Mutations in a minibinder against a Rhizobium tetratricopeptide repeat protein

A phenylalanine projecting from a loop marked the binding site on the target, a tetratricopeptide repeat protein from Rhizobium. The starting design was a 66-residue minibinder that presented two helices to this site. All structures and binding effects described here were computed, and none was measured.

Target sequence: MNAVGYYYQNGIGTKEDQTIARNWFQKAADAGSAAGALNLAWYYENGKDQDQAVAFQYYKKSAELNSASGRFALGRFYDDGLGTAVNRQEAIKWYLRAMDTGYNRAAYRLAFAYDATFSSDNAAENILLAMRQGDRQIADELKAFSPFTRTALKRSLLRRGLYNGPLDDEIDQPLKSALENYAMTYGG

Starting binder sequence: MKTDSEKLYEAAYAIFKVMDKVLHKLAKKYGPTNKEVQEAFDKFEKLLSSFGEMNMDLVLIEQRAQ

The predicted pose of the binder on its target:
């Protein structure tokens, strides 16, 4: 099953090769393979026969079969309204379940999803967690977050003893220094 | 054309910005570690998250009605 995915992933071959890959993924998914369902969903998201509604259904199947990558992808589909209506509550649930099953990069998406739903304390904690998970560039993207999340981030860093500036929404040097210290102290 | 949930989001966002600025001024005046200031921030966070939940529900209702 993975060898067929290799041909597809590398872009090797013709439309016939992609159809052969899809057929193997379908057989694997029908046999209850989480990886088969995941690869089939990816095919419908990114392959020659793009169909987001079908991709959504197979990411959902993969997620229900405990694929961490499938759970994260299902979260993305709910978050961005791909093949389904936007539902950030479901997105957050599936991102969290992805992390529970081993997906170790979901906090970046969680930070933005929590920010968009006014869960500012959770957004701030997931900014910090995203840095620990390797998405340190999030510290350079603070302008994309609401003022409520930026203030909540300062409050979180204040409670941790890393921030000593004003509690406002400004992206100031004490905040930048606190985030650098956080990454050095708690970063993975 | 903006939906009702989008209009409500924008109006609430503007109100929340004013409330946030008031809290910034209180933290500056009384200190960032002042207990009453921290309690006010905690209550503001609950208000924000409660609105977020309600607005998400409104969005879903509007989507099903289409």
């Amino acid at each position: 099953m993975n060898a067929v995915g290799y041909y597809y992933q590398n872009g090797i071959g013709t439309k016939e090769d992609q159809t052969i890959a899809r057929n193997w993924f379908q057989k694997a998914a029908d046999a209850g393979s989480a990886a088969g369902a995941l690869n089939l969903a990816w095919y419908y998201e990114n392959g020659k026969d793009q169909d987001q509604a079908v991709a959504f259904q197979y990411y959902k199947k993969s997620a229900e079969l405990n694929s961490a990558s499938g759970r994260f992808a299902l979260g993305r589909f709910y978050d961005d309204g791909l093949g389904t209506a936007v539902n950030r509550q479901e997105a957050i649930k599936w991102y969290l379940r992805a992390m529970d099953t081993g997906y170790n990069r979901a906090a970046y998406r969680l930070a933005f999803a929590y920010d968009a739903t006014f869960s500012s304390d959770n957004a701030a904690e997931n900014i910090l967690l995203a840095m620990r998970q390797g998405d340190r560039q999030i510290a350079d993207e603070l302008k994309a977050f609401s003022p409520f999340t930026r203030t909540a981030l300062k409050r979180s860093l204040l409670r941790r003893g890393l921030y000593n500036g004003p509690l406002d929404d400004e992206i100031d040097q004490p905040l930048k220094s606190a985030l650098e210290n956080y990454a050095m102290t708690y970063g993975g | 054309m903006k939906t009702d949930s989008e209009k409500l989001y924008e109006a609430a966002y503007a109100i929340f910005k004013v409330m946030d600025k008031v809290l910034h001024k209180l933290a500056k005046k009384y200190g960032p570690t002042n207990k009453e200031v921290q309690e006010a921030f905690d209550k503001f966070e609950k208000l924000l998250s409660s609105f977020g939940e309600m607005n998400m529900d409104l969005v879903l209702i509007e989507q099903r009605a289409q």

The loop residue, target F118, and a second phenylalanine, target F148, were met by binder Y9, Y13, F16, F44, L48 and F51. Nearby, binder H24 hydrogen-bonded to target T151, and binder Q38 and D42 engaged target R155. Each trial mutated the running best, initially the starting design, and was compared with it.

Trial 1 made F16W in the binder's first helix, and predicted affinity was much lower. F16 had rested against both target F118 and F148, whereas the variant could not be placed reliably on the target. The larger indole probably did not fit the space beside these rings.

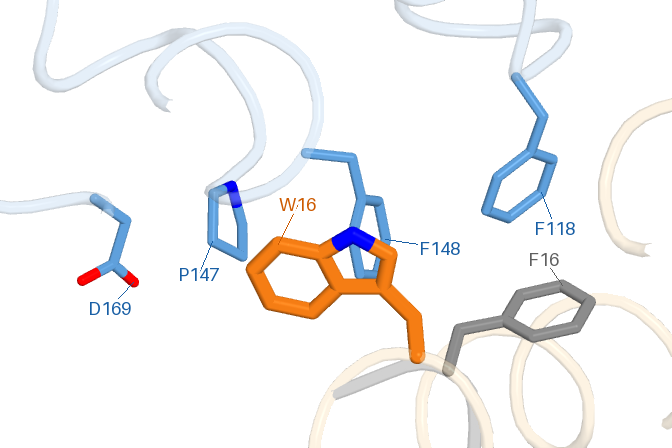
F16W overlaid on the earlier pose near target F118, P147, F148 and D169, with the old side chain gray, the new one orange and target residues blue. Only one of the repeated predictions is pictured each time, with dashes for its possible hydrogen bonds; only those that persist from model to model count as bonds in the text.

Trial 2 combined Y9L+Q38V, which gave a far lower predicted affinity and no dependable binding geometry. The mutations removed an aromatic ring from beside target F118 and, in the second helix, an amide that had hydrogen-bonded to target R155. Either loss could have been responsible.

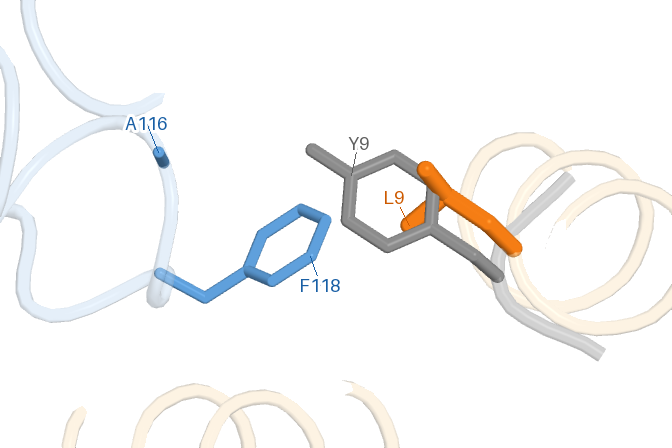
Y9L beside target A116 and F118.

With F16Y+S49R in trial 3, predicted affinity was again much lower, and the binder's position was uncertain. Tyrosine added a hydroxyl to the nonpolar contact with target F118 and F148, where burying it may have been costly. Binder S49, in the second helix, had only grazed F118, and the effect of arginine there was not isolated.

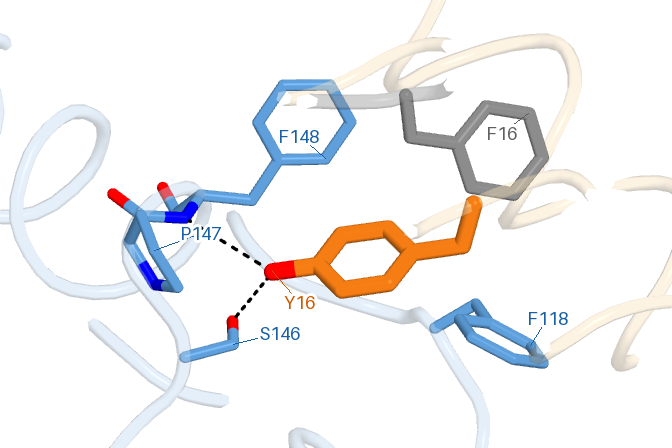
F16Y with target F118, S146, P147 and F148.

Trial 4 introduced H24F+F51D, and predicted affinity dropped sharply, leaving no trustworthy model of the complex. Phenylalanine could not reproduce the hydrogen bond from binder H24 to target T151, while aspartate put a charge where F51 had lain against target F118. Both changes were plausibly harmful.

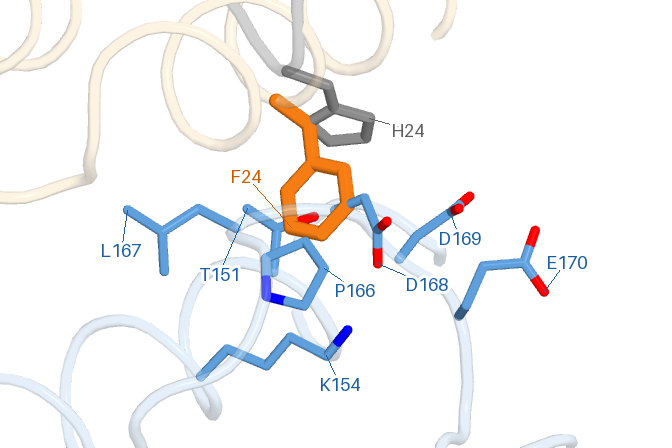
H24F overlaid on the earlier pose, near target T151, L167, D168 and D169.

In trial 5, H24T+Q63M lowered predicted affinity greatly. The shorter T24 still touched target D168 but lacked the histidine's hydrogen bond to T151 and its contact with D169, and binder K21 lost its salt bridge to D169. M63 met target A85 as glutamine had. This pointed toward position 24 as the cause, although the mutations were not separated.

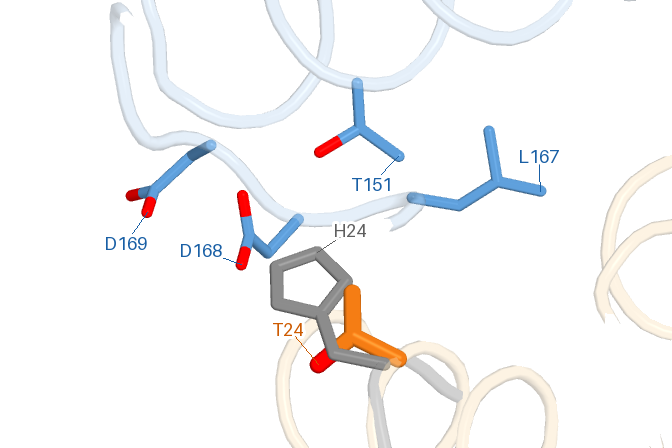
H24T with target T151, L167, D168 and D169.

Trial 6 paired L48V+L60E in the second helix, and the variant had much lower predicted affinity, with no settled pose. L48 had reached both target F118 and F148, a span that the shorter, branched valine may have failed to cover. Glutamate also replaced a nonpolar contact with target N87 by a charged group.

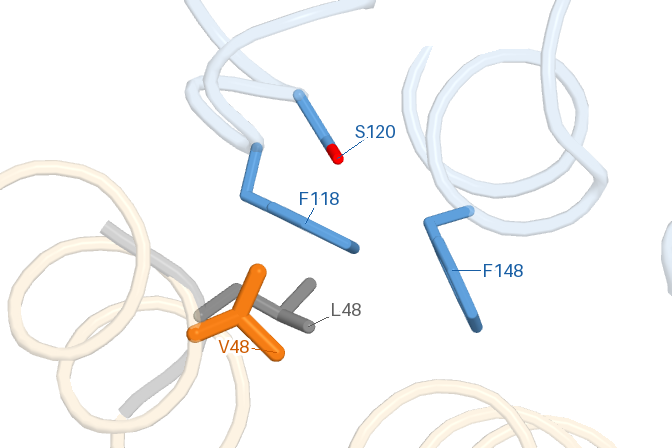
L48V overlaid on the earlier pose, with target F118, S120 and F148.

Y9A+L60M, in trial 7, left predicted affinity far lower and the binding mode unresolved. Alanine removed the ring that binder Y9 had laid against target F118, whereas methionine was a milder change beside target N87. Both variants lacking Y9 had thus fared poorly, though each carried a second mutation.

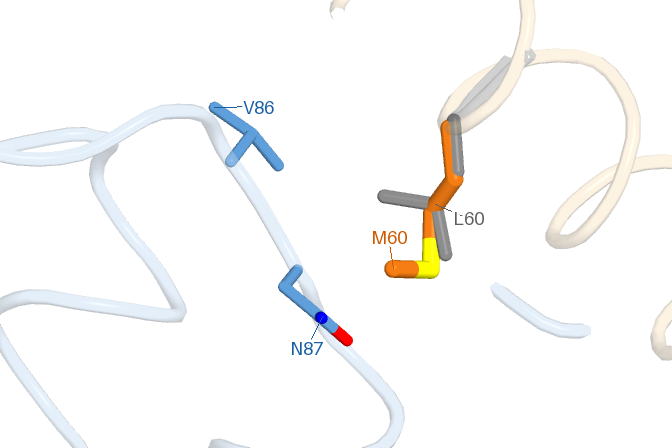
L60M overlaid on the earlier pose, next to target V86 and N87.

Trial 8 tested Q63W near the binder's C-terminus, and predicted affinity was essentially unchanged. Tryptophan touched target A85, as glutamine had, and found no new partner. Extra bulk at this edge of the site apparently offered little, and the starting design remained the running best.

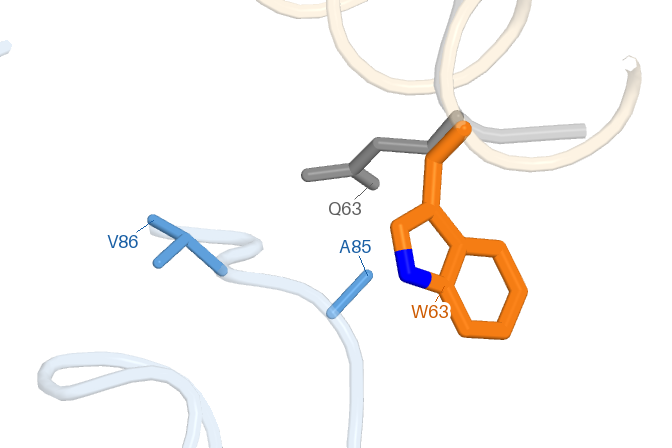
Q63W beside target A85 and V86.

Trial 9 made S49K, and predicted affinity was higher. Where serine had made only a glancing contact with target F118, the long, positively charged lysine formed a salt bridge with target D121. This probably helped because D121 otherwise faced the like charge of binder E45. Binder Y9 also gained a hydrogen bond to the backbone of target A116. The variant became the running best, and K49 was carried forward.

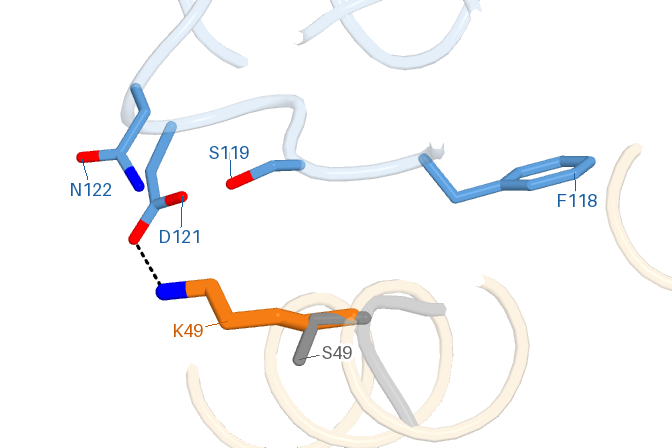
S49K with target F118, S119, D121 and N122.

In trial 10, F16H+F41Y produced a much lower predicted affinity and no credible placement of the binder. Histidine put a smaller, polar ring against target F118 and F148. Tyrosine added a hydroxyl where binder F41, in the second helix, had contacted target T151 and R155. Both made a nonpolar contact more polar, which may explain the loss.

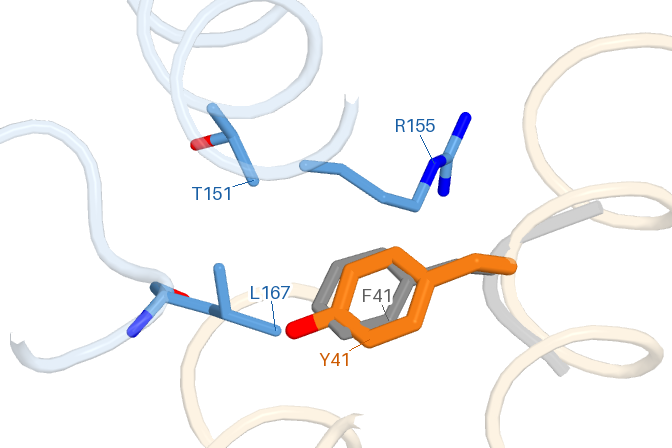
F41Y with target T151, R155 and L167.

Trial 11 made L48Y alone, and predicted affinity fell steeply. The leucine had fitted against target F118 and F148, but the tyrosine variant had no well-defined pose. A long, rigid ring with a polar tip seemed a poor match for this nonpolar space.

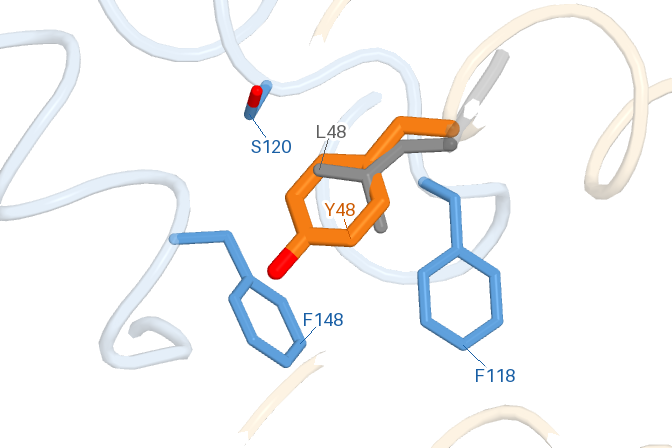
L48Y overlaid on the earlier pose, with target F118, S120 and F148.

For A27K in trial 12, predicted affinity was far lower, and the complex could not be modelled with confidence. Binder A27, late in the first helix, had sat against target L167. Lysine was probably too large for so close a contact and brought a charge toward a hydrophobic partner.

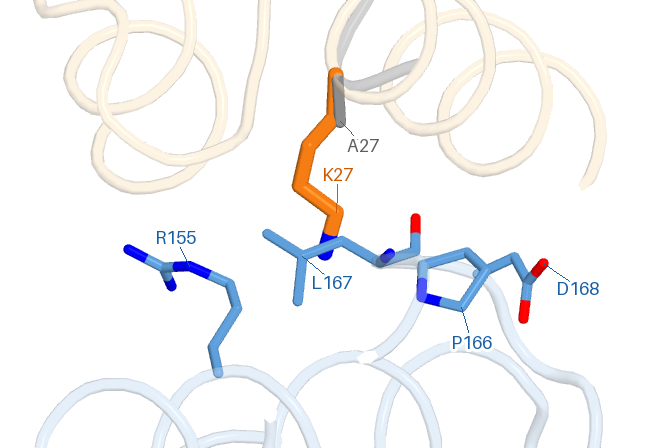
A27K overlaid on the earlier pose, near target R155, P166, L167 and D168.

Trial 13 combined Y13L+L48F, and predicted affinity was much lower, again without a reliable pose. Binder Y13 had covered target F118, S146 and F148, more surface than leucine was likely to reach. Phenylalanine at position 48 may have crowded the target rings. Exchanging the places of an aromatic and an aliphatic side chain did not preserve the modelled fit.

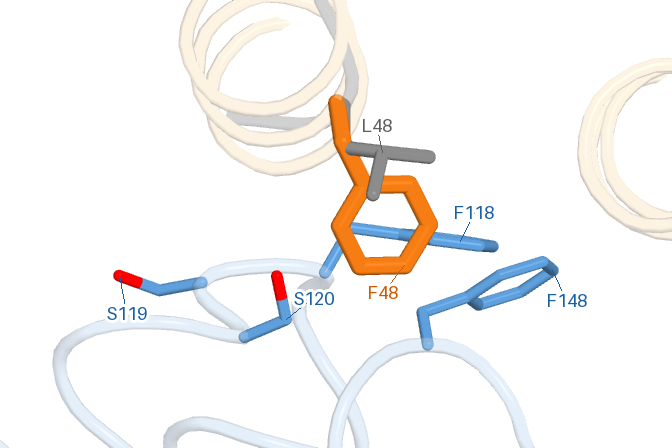
L48F overlaid on the earlier pose, with target F118, S119, S120 and F148.

K21N+F41Q, in trial 14, also had a much lower predicted affinity. N21 made no lasting contact, though K21 had only brushed target D169 in the running best. Q41 stayed against target R155 but lost T151. Elsewhere, binder K17 shifted from target F148 to P147 and a salt bridge with D169, and K49 reached target S119, while binder Y13 and T33 lost target S146 and L158, respectively. The new contacts evidently did not compensate.

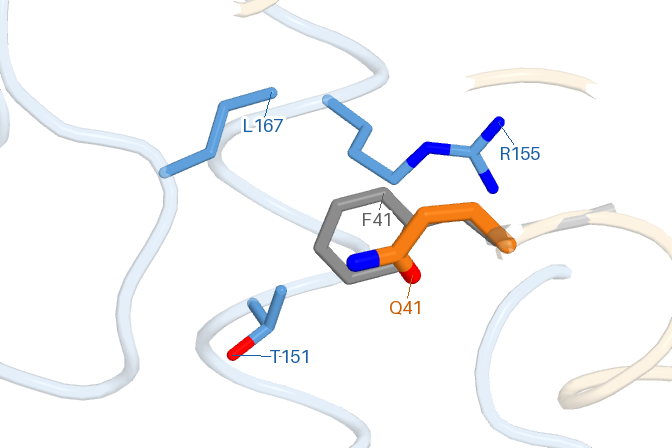
F41Q with target T151, R155 and L167.

Trial 15 made K21F in the first helix, and predicted affinity was lower. Lysine's marginal contact with target D169 gave way to a ring with no consistent partner. Such a small contact change explained little, but both phenylalanine here and asparagine earlier removed a positive charge near an acidic loop, which may have mattered.

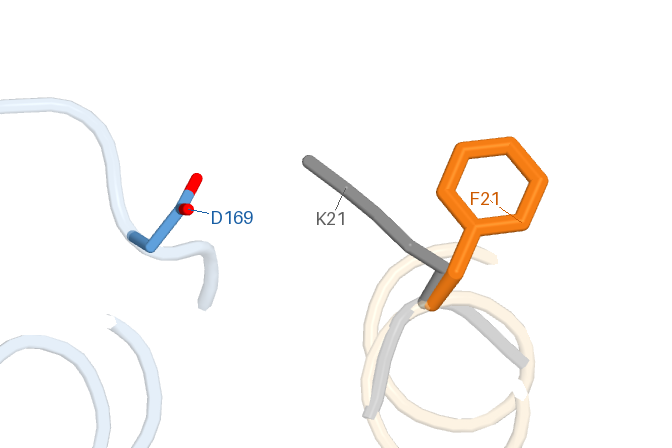
K21F near target D169.

Trial 16 introduced K17G+D20N in the first helix, and predicted affinity was higher. Binder D20 had lain against target F148, close to the like charge of D169. The neutral N20 kept the F148 contact and hydrogen-bonded to target T151 and the backbone of P147. G17 gave up most of the lysine's contact with F148, while binder Y9, Y13 and H24 gained contacts with target A116, P147 and L167, respectively. Replacing repulsion with hydrogen bonds was a plausible explanation, but neither mutation was tested alone. Both were carried forward in the new running best.

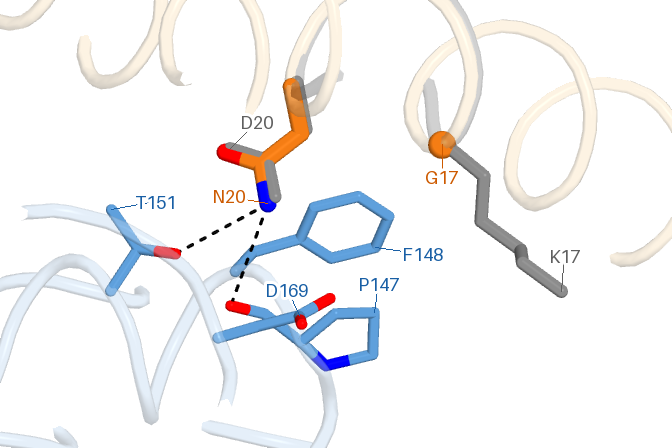
K17G+D20N with target P147, F148, T151 and D169.

With F16I+L48M in trial 17, predicted affinity was far lower and the binder's orientation was in doubt. Both original residues had contacted target F118 and F148. Their replacements were also nonpolar, which suggested that shape mattered as well as hydrophobicity at one or both positions.

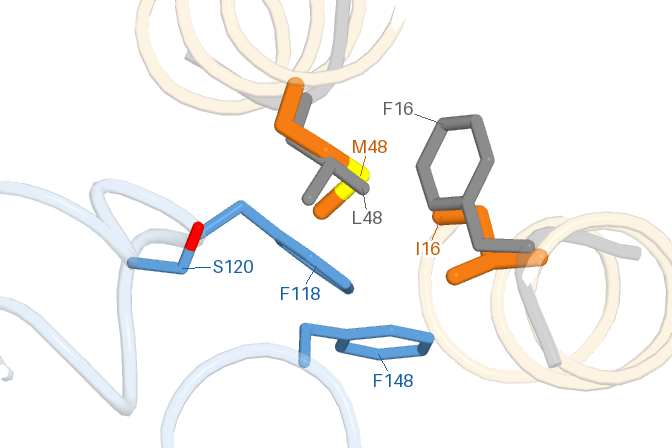
F16I+L48M overlaid on the earlier pose, with target F118, S120 and F148.

Trial 18 made G52A in the second helix, and predicted affinity was lower. Glycine had scarcely reached target T117 and F118, whereas alanine pressed against both. Binder E45 gained hydrogen bonds to target S120 and the D121 backbone, and K49 touched S119. However, K49 lost its backbone hydrogen bond with F118, and binder Y9 and Y13 lost target A116 and P147. The added methyl may have pushed the helix slightly off the loop.

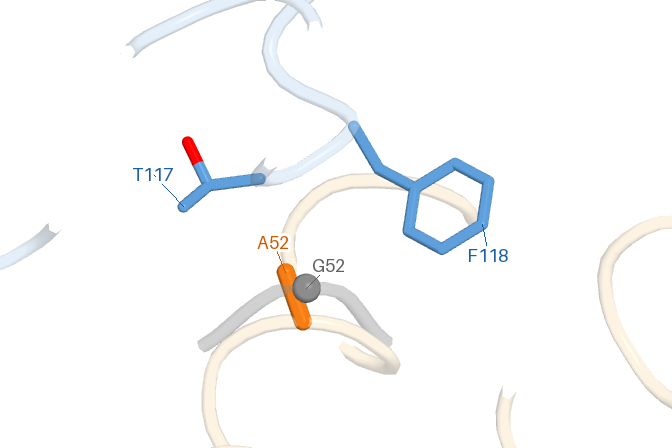
G52A against target T117 and F118.

The best design overall was that of trial 16, carrying K17G+D20N+S49K. Its predicted affinity was much higher than that of the starting design, and its interface was modelled with confidence.

Final binder sequence: MKTDSEKLYEAAYAIFGVMNKVLHKLAKKYGPTNKEVQEAFDKFEKLLKSFGEMNMDLVLIEQRAQ

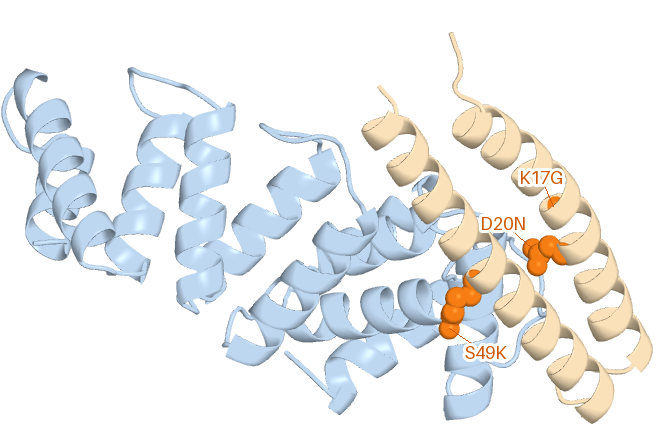
The final complex, with the target pale blue, the binder pale orange and side chains that differ from the start shown as orange spheres.

The predictions favored a closely fitted hydrophobic cluster around target F118 and F148, supplied by binder Y9, Y13, F16, F44, L48 and F51. Every variant that altered F16 or L48 had much lower predicted affinity, although only F16W and L48Y were tested alone. Small residues were favored at close approaches, with A27 against target L167 and G52 beside T117 and F118.

Around this core, the predictions favored complementary polar groups: lysine at 49 for target D121, lysine at 21 near D169, and H24 and a neutral N20 (introduced with G17) for hydrogen bonds to T151. Target R155 was met by binder F41 and by the polar Q38, D42 and E45, while position 63 accepted a bulky residue without benefit. On this evidence, the changes to avoid were reshaping the core or making it more polar, adding bulk at 27 or 52, and probably placing a negative charge near target D169.